A minibinder against the bacterial chaperone Skp

The binder covers a long, mostly helical surface of Skp, where leucines and aromatic rings lie among charged side chains and a short loop interrupts the helices. The binder has 68 residues and presents two helices and their connecting loop to this surface. The structures and binding effects described here are computed predictions, and none has been measured.

Target sequence: MRFARSVLLFCLVPLVLSAQQRRPTAVSAAGEIRVGVVDLETLVRQLPEAAQIDRQLSETAQRFRDTLTQLRTELERRLDEYRKREALLTPEAKAKEEDALRQLQERYLQYQEEKFGVTGELAQLREQLLQPLRQRVQEAIQQVAREENFHLVLDRSSPSVLFAEDRFDLTYRVLDRLKRGQR

Starting binder sequence: MEELEDFFEARIPQFRKELKEYRRRRERSGSSAFFGYSTNLEELEFAIEFFKRLAKEYRAIRADRRRR

Predicted starting complex, target first:
Amino acid sequence: MRFARSVLLFCLVPLVLSAQQRRPTAVSAAGEIRVGVVDLETLVRQLPEAAQIDRQLSETAQRFRDTLTQLRTELERRLDEYRKREALLTPEAKAKEEDALRQLQERYLQYQEEKFGVTGELAQLREQLLQPLRQRVQEAIQQVAREENFHLVLDRSSPSVLFAEDRFDLTYRVLDRLKRGQR
Amino acid sequence: MEELEDFFEARIPQFRKELKEYRRRRERSGSSAFFGYSTNLEELEFAIEFFKRLAKEYRAIRADRRRR
């Protein structure tokens, strides 16, 4: 009878814990700091507003590029003609054509700086269009963070964030908030 | 003619400085890839190469004058 020896082998007290998961009931101590993450690049790429802003910026940039292309083409054309005929011109005609070349160069430079410069129209339009979107994203992050008791939220797409567990990732909760237009 | 060439030579360092500033802004933003400065960077890079090419053309005209 193998049964009697099996009973002796199982004299183990079950160590299956009746461990009672106790939540601290006192909250007078300093609370733990909860840090969340949001992948801003993934979040924003899924917003219809972002695609609309990108299209507007691309269309505006293309109109400015078309003008620059026209100025470049004219400058190259005049320079090629001047190069071919320069030896046949009087000193006065050379000076006049070189002045026209200089004026066209200045127009190109001025237009380039005005439209594509660091403080130019395209850079200003980009900031103007992005500012309201940044505000809405920040507000949505703040709302989700308060609801989920997070005290700090970092951008997971930042090169400074080297690791974050997925359970602290708020990206889709924030995205859902933004797409519903809550608040 | 030398004035026309000098005009381009004087502007290339300014464009390189602006290019460096745009690259710095893109890096600092982290997530700016969704609305990065790619278009501005491309146009500034093109402008630098265009001005280099024009300066070369002006030098060629000056060289031809000296041979005559």

Each variant is made from the current lead, initially the starting design, and compared with it. All replacements are in the binder.

E43L + E57L replaces two glutamates on the second helix. E43 forms a salt bridge with target R65 and rests against target F116, while E57 pairs with target R83 and touches target L79. The predicted effect is a large reduction in binding, and no reliable bound arrangement emerges. Leucine cannot pair with arginine, so the lost charges are a plausible cause, though their effects cannot be separated.

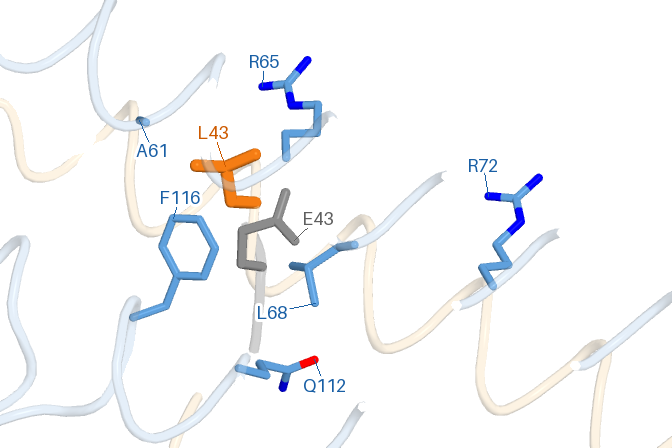
E43L near target R65, R72 and F116, with the old side chain gray, the new one orange and target residues blue. These views use one predicted model apiece and draw its polar contacts as dashes; a bond that most other predictions lack is treated as absent in the text.

E43W + L54S puts a bulky ring at the same glutamate and a small polar group in place of L54, which touches target L75. The pair is predicted to be strongly unfavorable, and the binder's placement is again uncertain. Losing either the salt bridge or the leucine contact could be responsible.

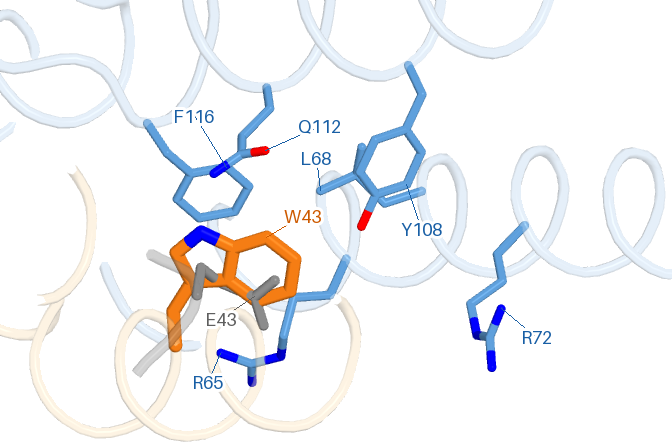
E43W near target R65, R72 and F116.

L44F enlarges a second-helix leucine that only grazes target Q112. With it in place, the binder is predicted to outperform the current lead, and the replacement is carried forward. The ring lies against target Q112, F116 and G117, probably filling space that leucine leaves open. On the first helix, binder F7 and R11 gain contacts while M1 lets go of the target.

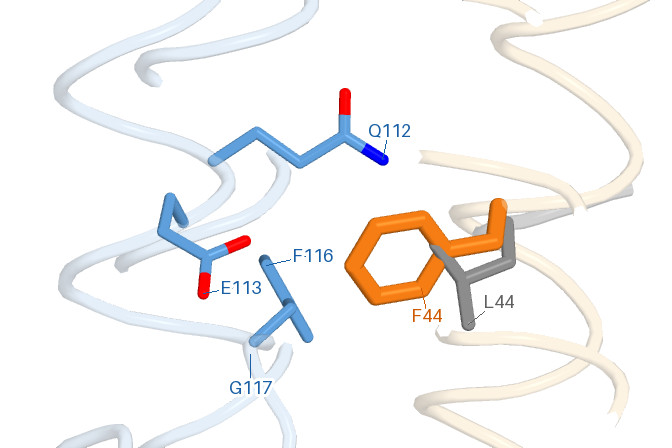
L44F beside target Q112, E113, F116 and G117.

R11Q + F35S alters the first helix and the loop. R11 pairs with target E106 and touches target L109, and F35 lies against target A50, I53, D54, L57 and L130. The variant improves predicted binding and becomes the current lead. Q11 keeps the L109 contact and hydrogen-bonds to target Q105. S35 makes little contact, but binder F34 now reaches target I53, which may partly compensate. Neither replacement can be credited alone.

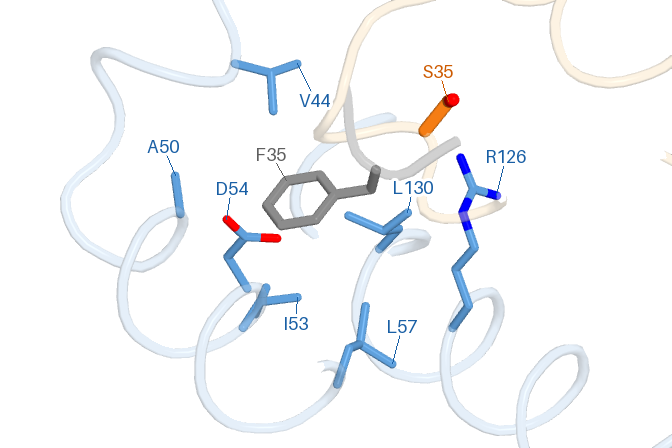
F35S near target A50, I53, D54, L57 and L130.

R25Y replaces a first-helix arginine that hydrogen-bonds to the backbone of target V118. The computed effect is unfavorable. The tyrosine loses that bond and only brushes target E127, suggesting that arginine's long, flexible donor side chain is better suited to reaching the target loop.

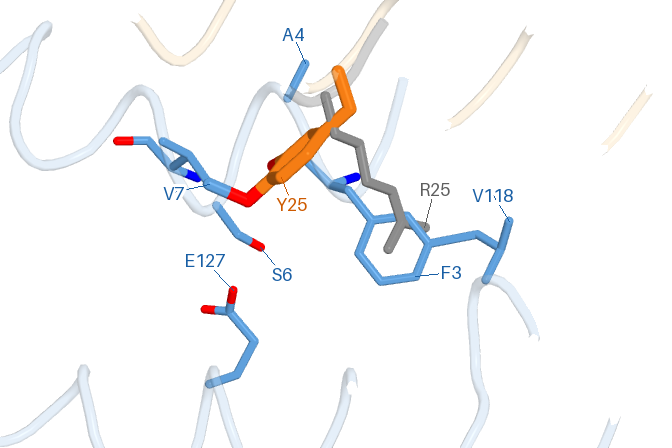
R25Y with target V118 and E127.

L4F + N40F introduces a ring on each helix. L4 touches target E98, L101 and R102, and N40 hydrogen-bonds to the backbone of target F116. The binder is predicted to match the current lead, and the pair is not kept. F4 retains only the E98 contact, while F40 trades its hydrogen bond for contact with target F116, L122 and A123. Gains and losses may cancel.

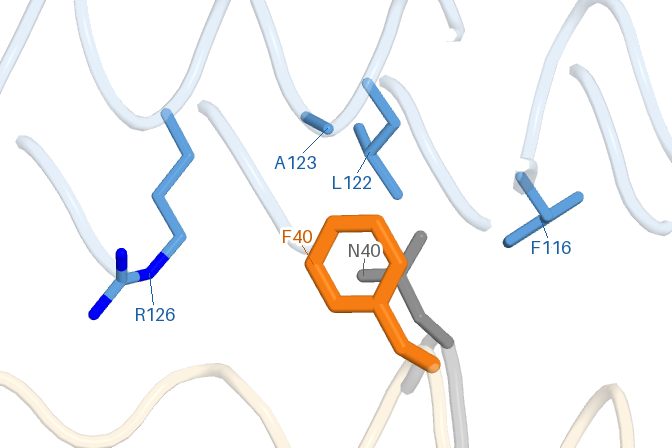
N40F beside target F116, L122 and A123.

E43N removes the charge from a glutamate that, in the current lead, pairs with target R65 and R72 and touches target F116. Predicted binding falls. Asparagine keeps the F116 contact but loses the salt bridges. This isolated replacement suggests that the negative charge matters, consistent with the leucine and tryptophan variants.

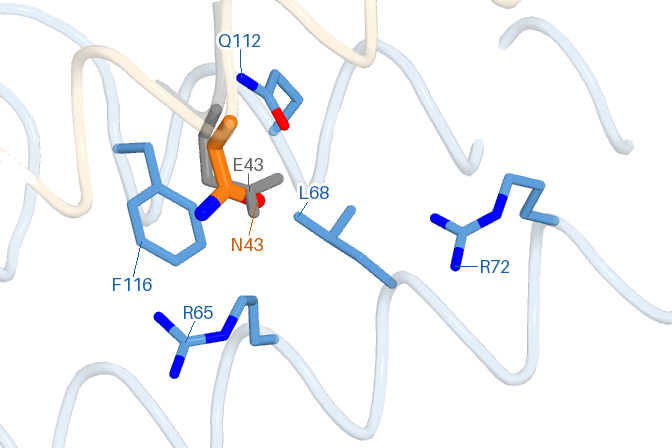
E43N near target R65, R72 and F116.

S31G removes a loop side chain with no lasting target contact. It has essentially no predicted effect and is not kept. Glycine makes no steady contact either, and the hydrogen bond to target R126 passes from binder Y37 to N40.

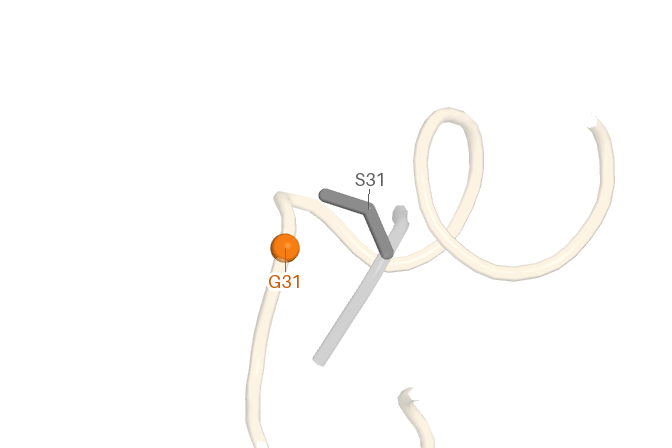
S31G, with no target residue close enough to be drawn.

A47T + F50L changes the middle of the second helix, where A47 touches target Y108 and F50 lies against target R72, L75 and E76. With both in place, the binder is predicted to fall far short of the current lead. T47 adds a hydrogen bond to target Q112, while L50 keeps R72 and reaches Y108 but loses L75 and E76. The new bond evidently does not offset what the pair costs.

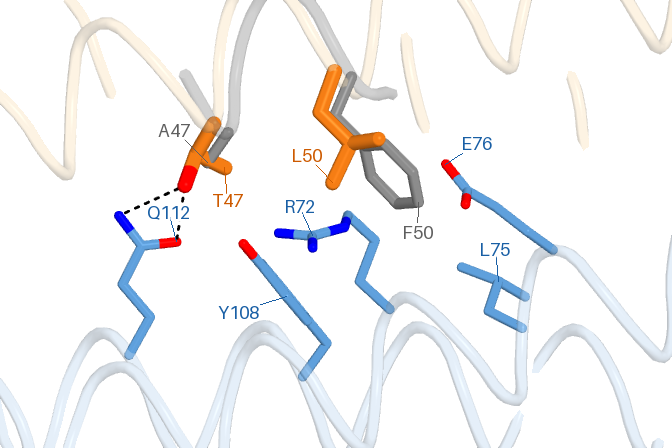
A47T + F50L among target R72, L75, E76, Y108 and Q112.

F50L alone replaces that ring against target R72, L75 and E76 and leaves binder A47 intact. It sharply reduces predicted binding. Leucine touches target R72, E76 and Y108, but neither it nor binder F51 now contacts target L75. This replacement could account for the preceding result by itself. A broad, flat ring probably covers the target's arginine and leucine in a way that a smaller, branched side chain cannot.

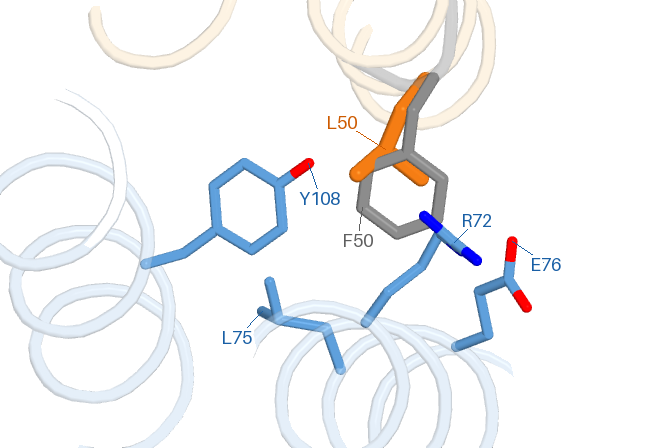
F50L beside target R72, L75, E76 and Y108.

R25Q + E27L replaces the arginine bonded to the backbone of target V118, along with a first-helix glutamate that has no steady target contact. The prediction is unfavorable. Q25 merely brushes V118, and L27 scarcely reaches target P159. As with tyrosine at position 25, the lost backbone bond is a likely cause, although E27L may contribute.

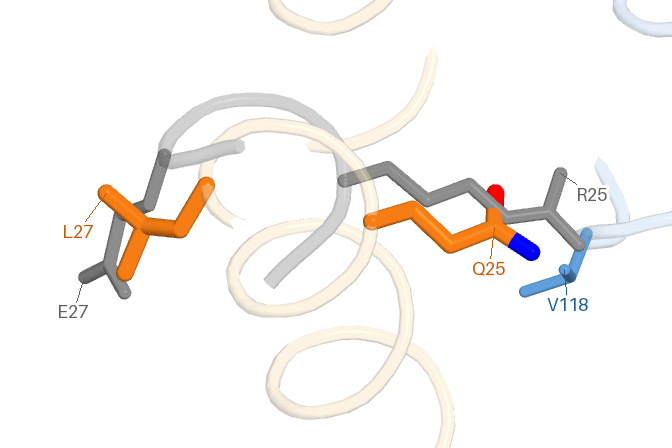
R25Q + E27L with target V118.

F15A + F46A removes a ring from each helix. F15 rests on target L109 and Q112, and F46 on target R72. The binder is predicted to underperform the current lead by a wide margin. Neither alanine holds a contact, presumably because a methyl group is too short to reach. How the loss divides between the positions is unknown.

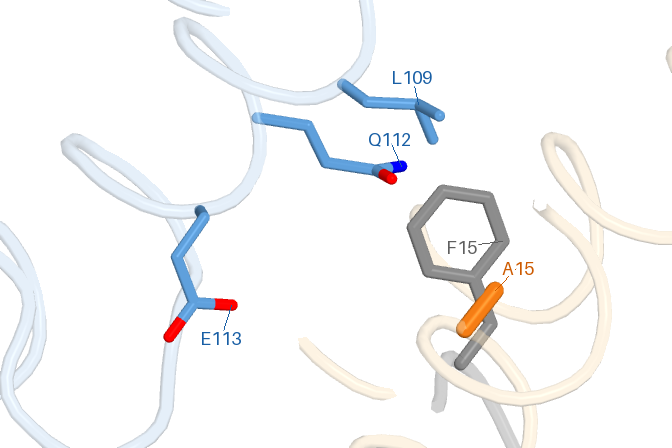
F15A near target L109, Q112 and E113.

L4I + S32T puts beta-branched side chains at L4, which touches target E98, L101 and R102, and at loop residue S32, which touches target E41. Predicted binding is essentially unchanged, and the current lead stays. I4 keeps only E98, and T32 shifts to target V44. Together with the L4F variant, this suggests that the contacts with L101 and R102 contribute little.

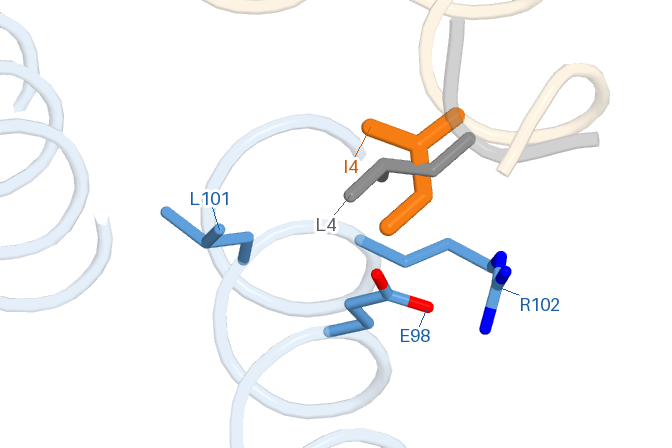
L4I near target E98, L101 and R102.

A33S adds a hydroxyl to a loop alanine that grazes target E41. The computed effect is neutral, and the replacement is not kept. Serine finds no steady partner, as might be expected at the margin of the interface.

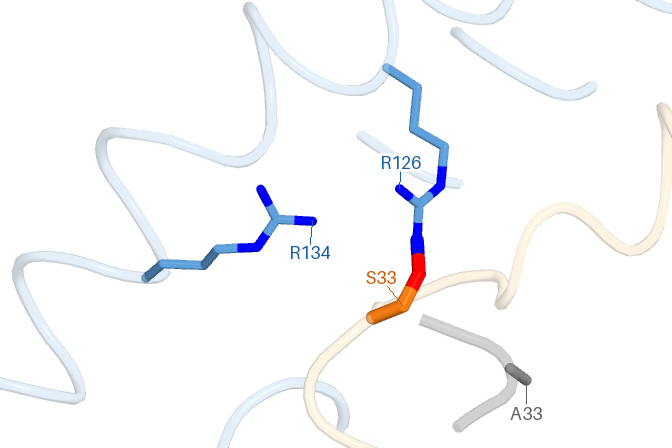
A33S with target R126 and R134, the old binder superimposed on the new pose.

F51Y adds a hydroxyl to a second-helix ring set against target L75, Q105 and Y108. With it in place, the binder is predicted to do far worse than the current lead. Tyrosine hydrogen-bonds to Q105 and keeps Y108 but loses L75, and contacts shift at binder E18, E43 and F44. The hydroxyl may be hard to accommodate here, displacing the ring at a cost that the new bond cannot repay.

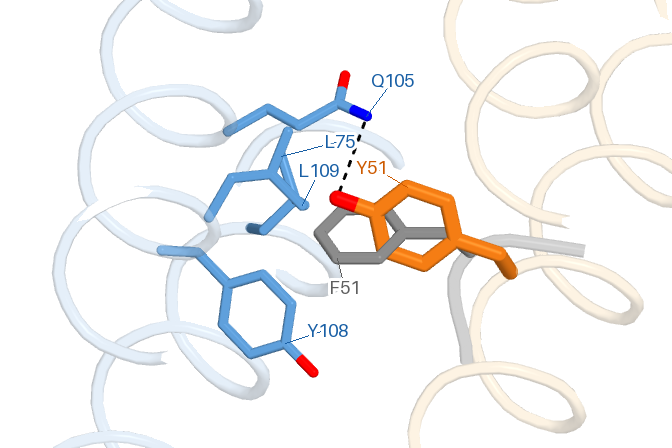
F51Y among target L75, Q105, Y108 and L109.

G36V + F50I replaces a loop glycine that lightly contacts target R126, together with the ring against target R72, L75 and E76. Predicted binding drops steeply, and no dependable model of the complex results. The outcome fits a need for a ring at position 50, but valine could also restrict a backbone shape that glycine permits.

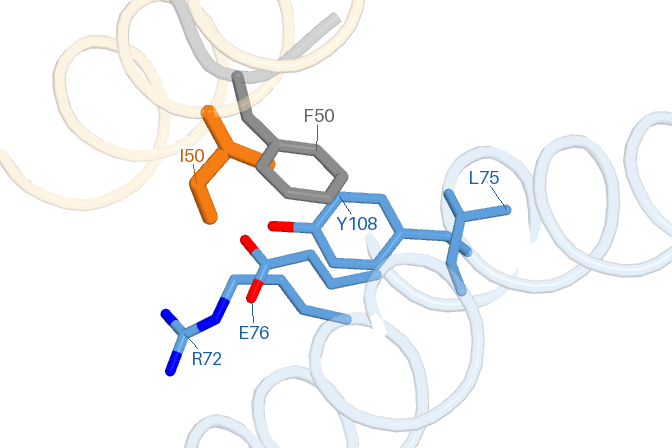
F50I near target R72, L75, E76 and Y108.

F34V shrinks a loop residue that touches target A50, I53 and L130. It has essentially no predicted effect and is not kept. Valine loses I53 but retains A50 and L130, and its backbone hydrogen-bonds to target R126. A smaller hydrophobic side chain appears sufficient here.

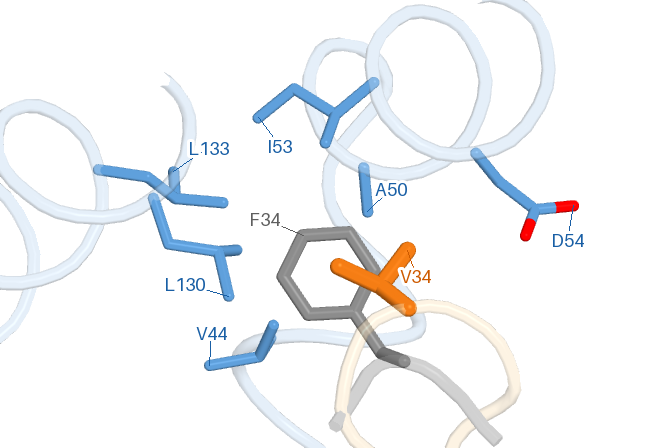
F34V near target A50, I53 and L130.

The best design overall is the starting binder with R11Q + F35S + L44F. It is predicted to bind better than the start, and its interface is modelled with confidence.

Final binder sequence: MEELEDFFEAQIPQFRKELKEYRRRRERSGSSAFSGYSTNLEEFEFAIEFFKRLAKEYRAIRADRRRR

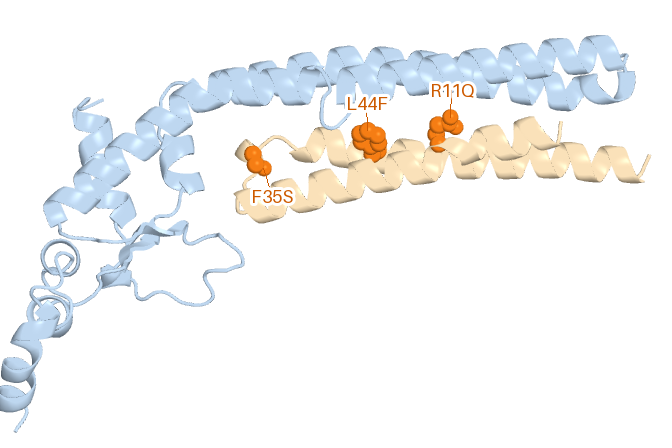
The final complex, with the target pale blue, the binder pale orange and side chains that differ from the start as orange spheres.

The predictions favor a second helix lined with phenylalanines: F44 against target Q112, F116 and G117, F50 against target R72, L75 and E76, and F51 against target L75, Q105 and Y108. Binder F15 and F46 are also worth keeping, although they are tested only together. Among polar residues, the predictions favor a negative charge at binder position 43, between target R65 and R72, and arginine at position 25 to reach the backbone of target V118. Binder Q11 and S35 are supported as a pair.

Binder positions 4 and 31 to 33 appear tolerant of the replacements tried, and position 34 accepts a smaller hydrophobic residue. The changes to avoid, on these predictions, are an aliphatic side chain at position 50, a hydroxyl on the ring at 51, loss of the charge at 43, loss of the backbone bond from 25, and trimming both 15 and 46 to alanine. In the modelled core of this interface, an added hydrogen bond does not make up for poorer hydrophobic contact.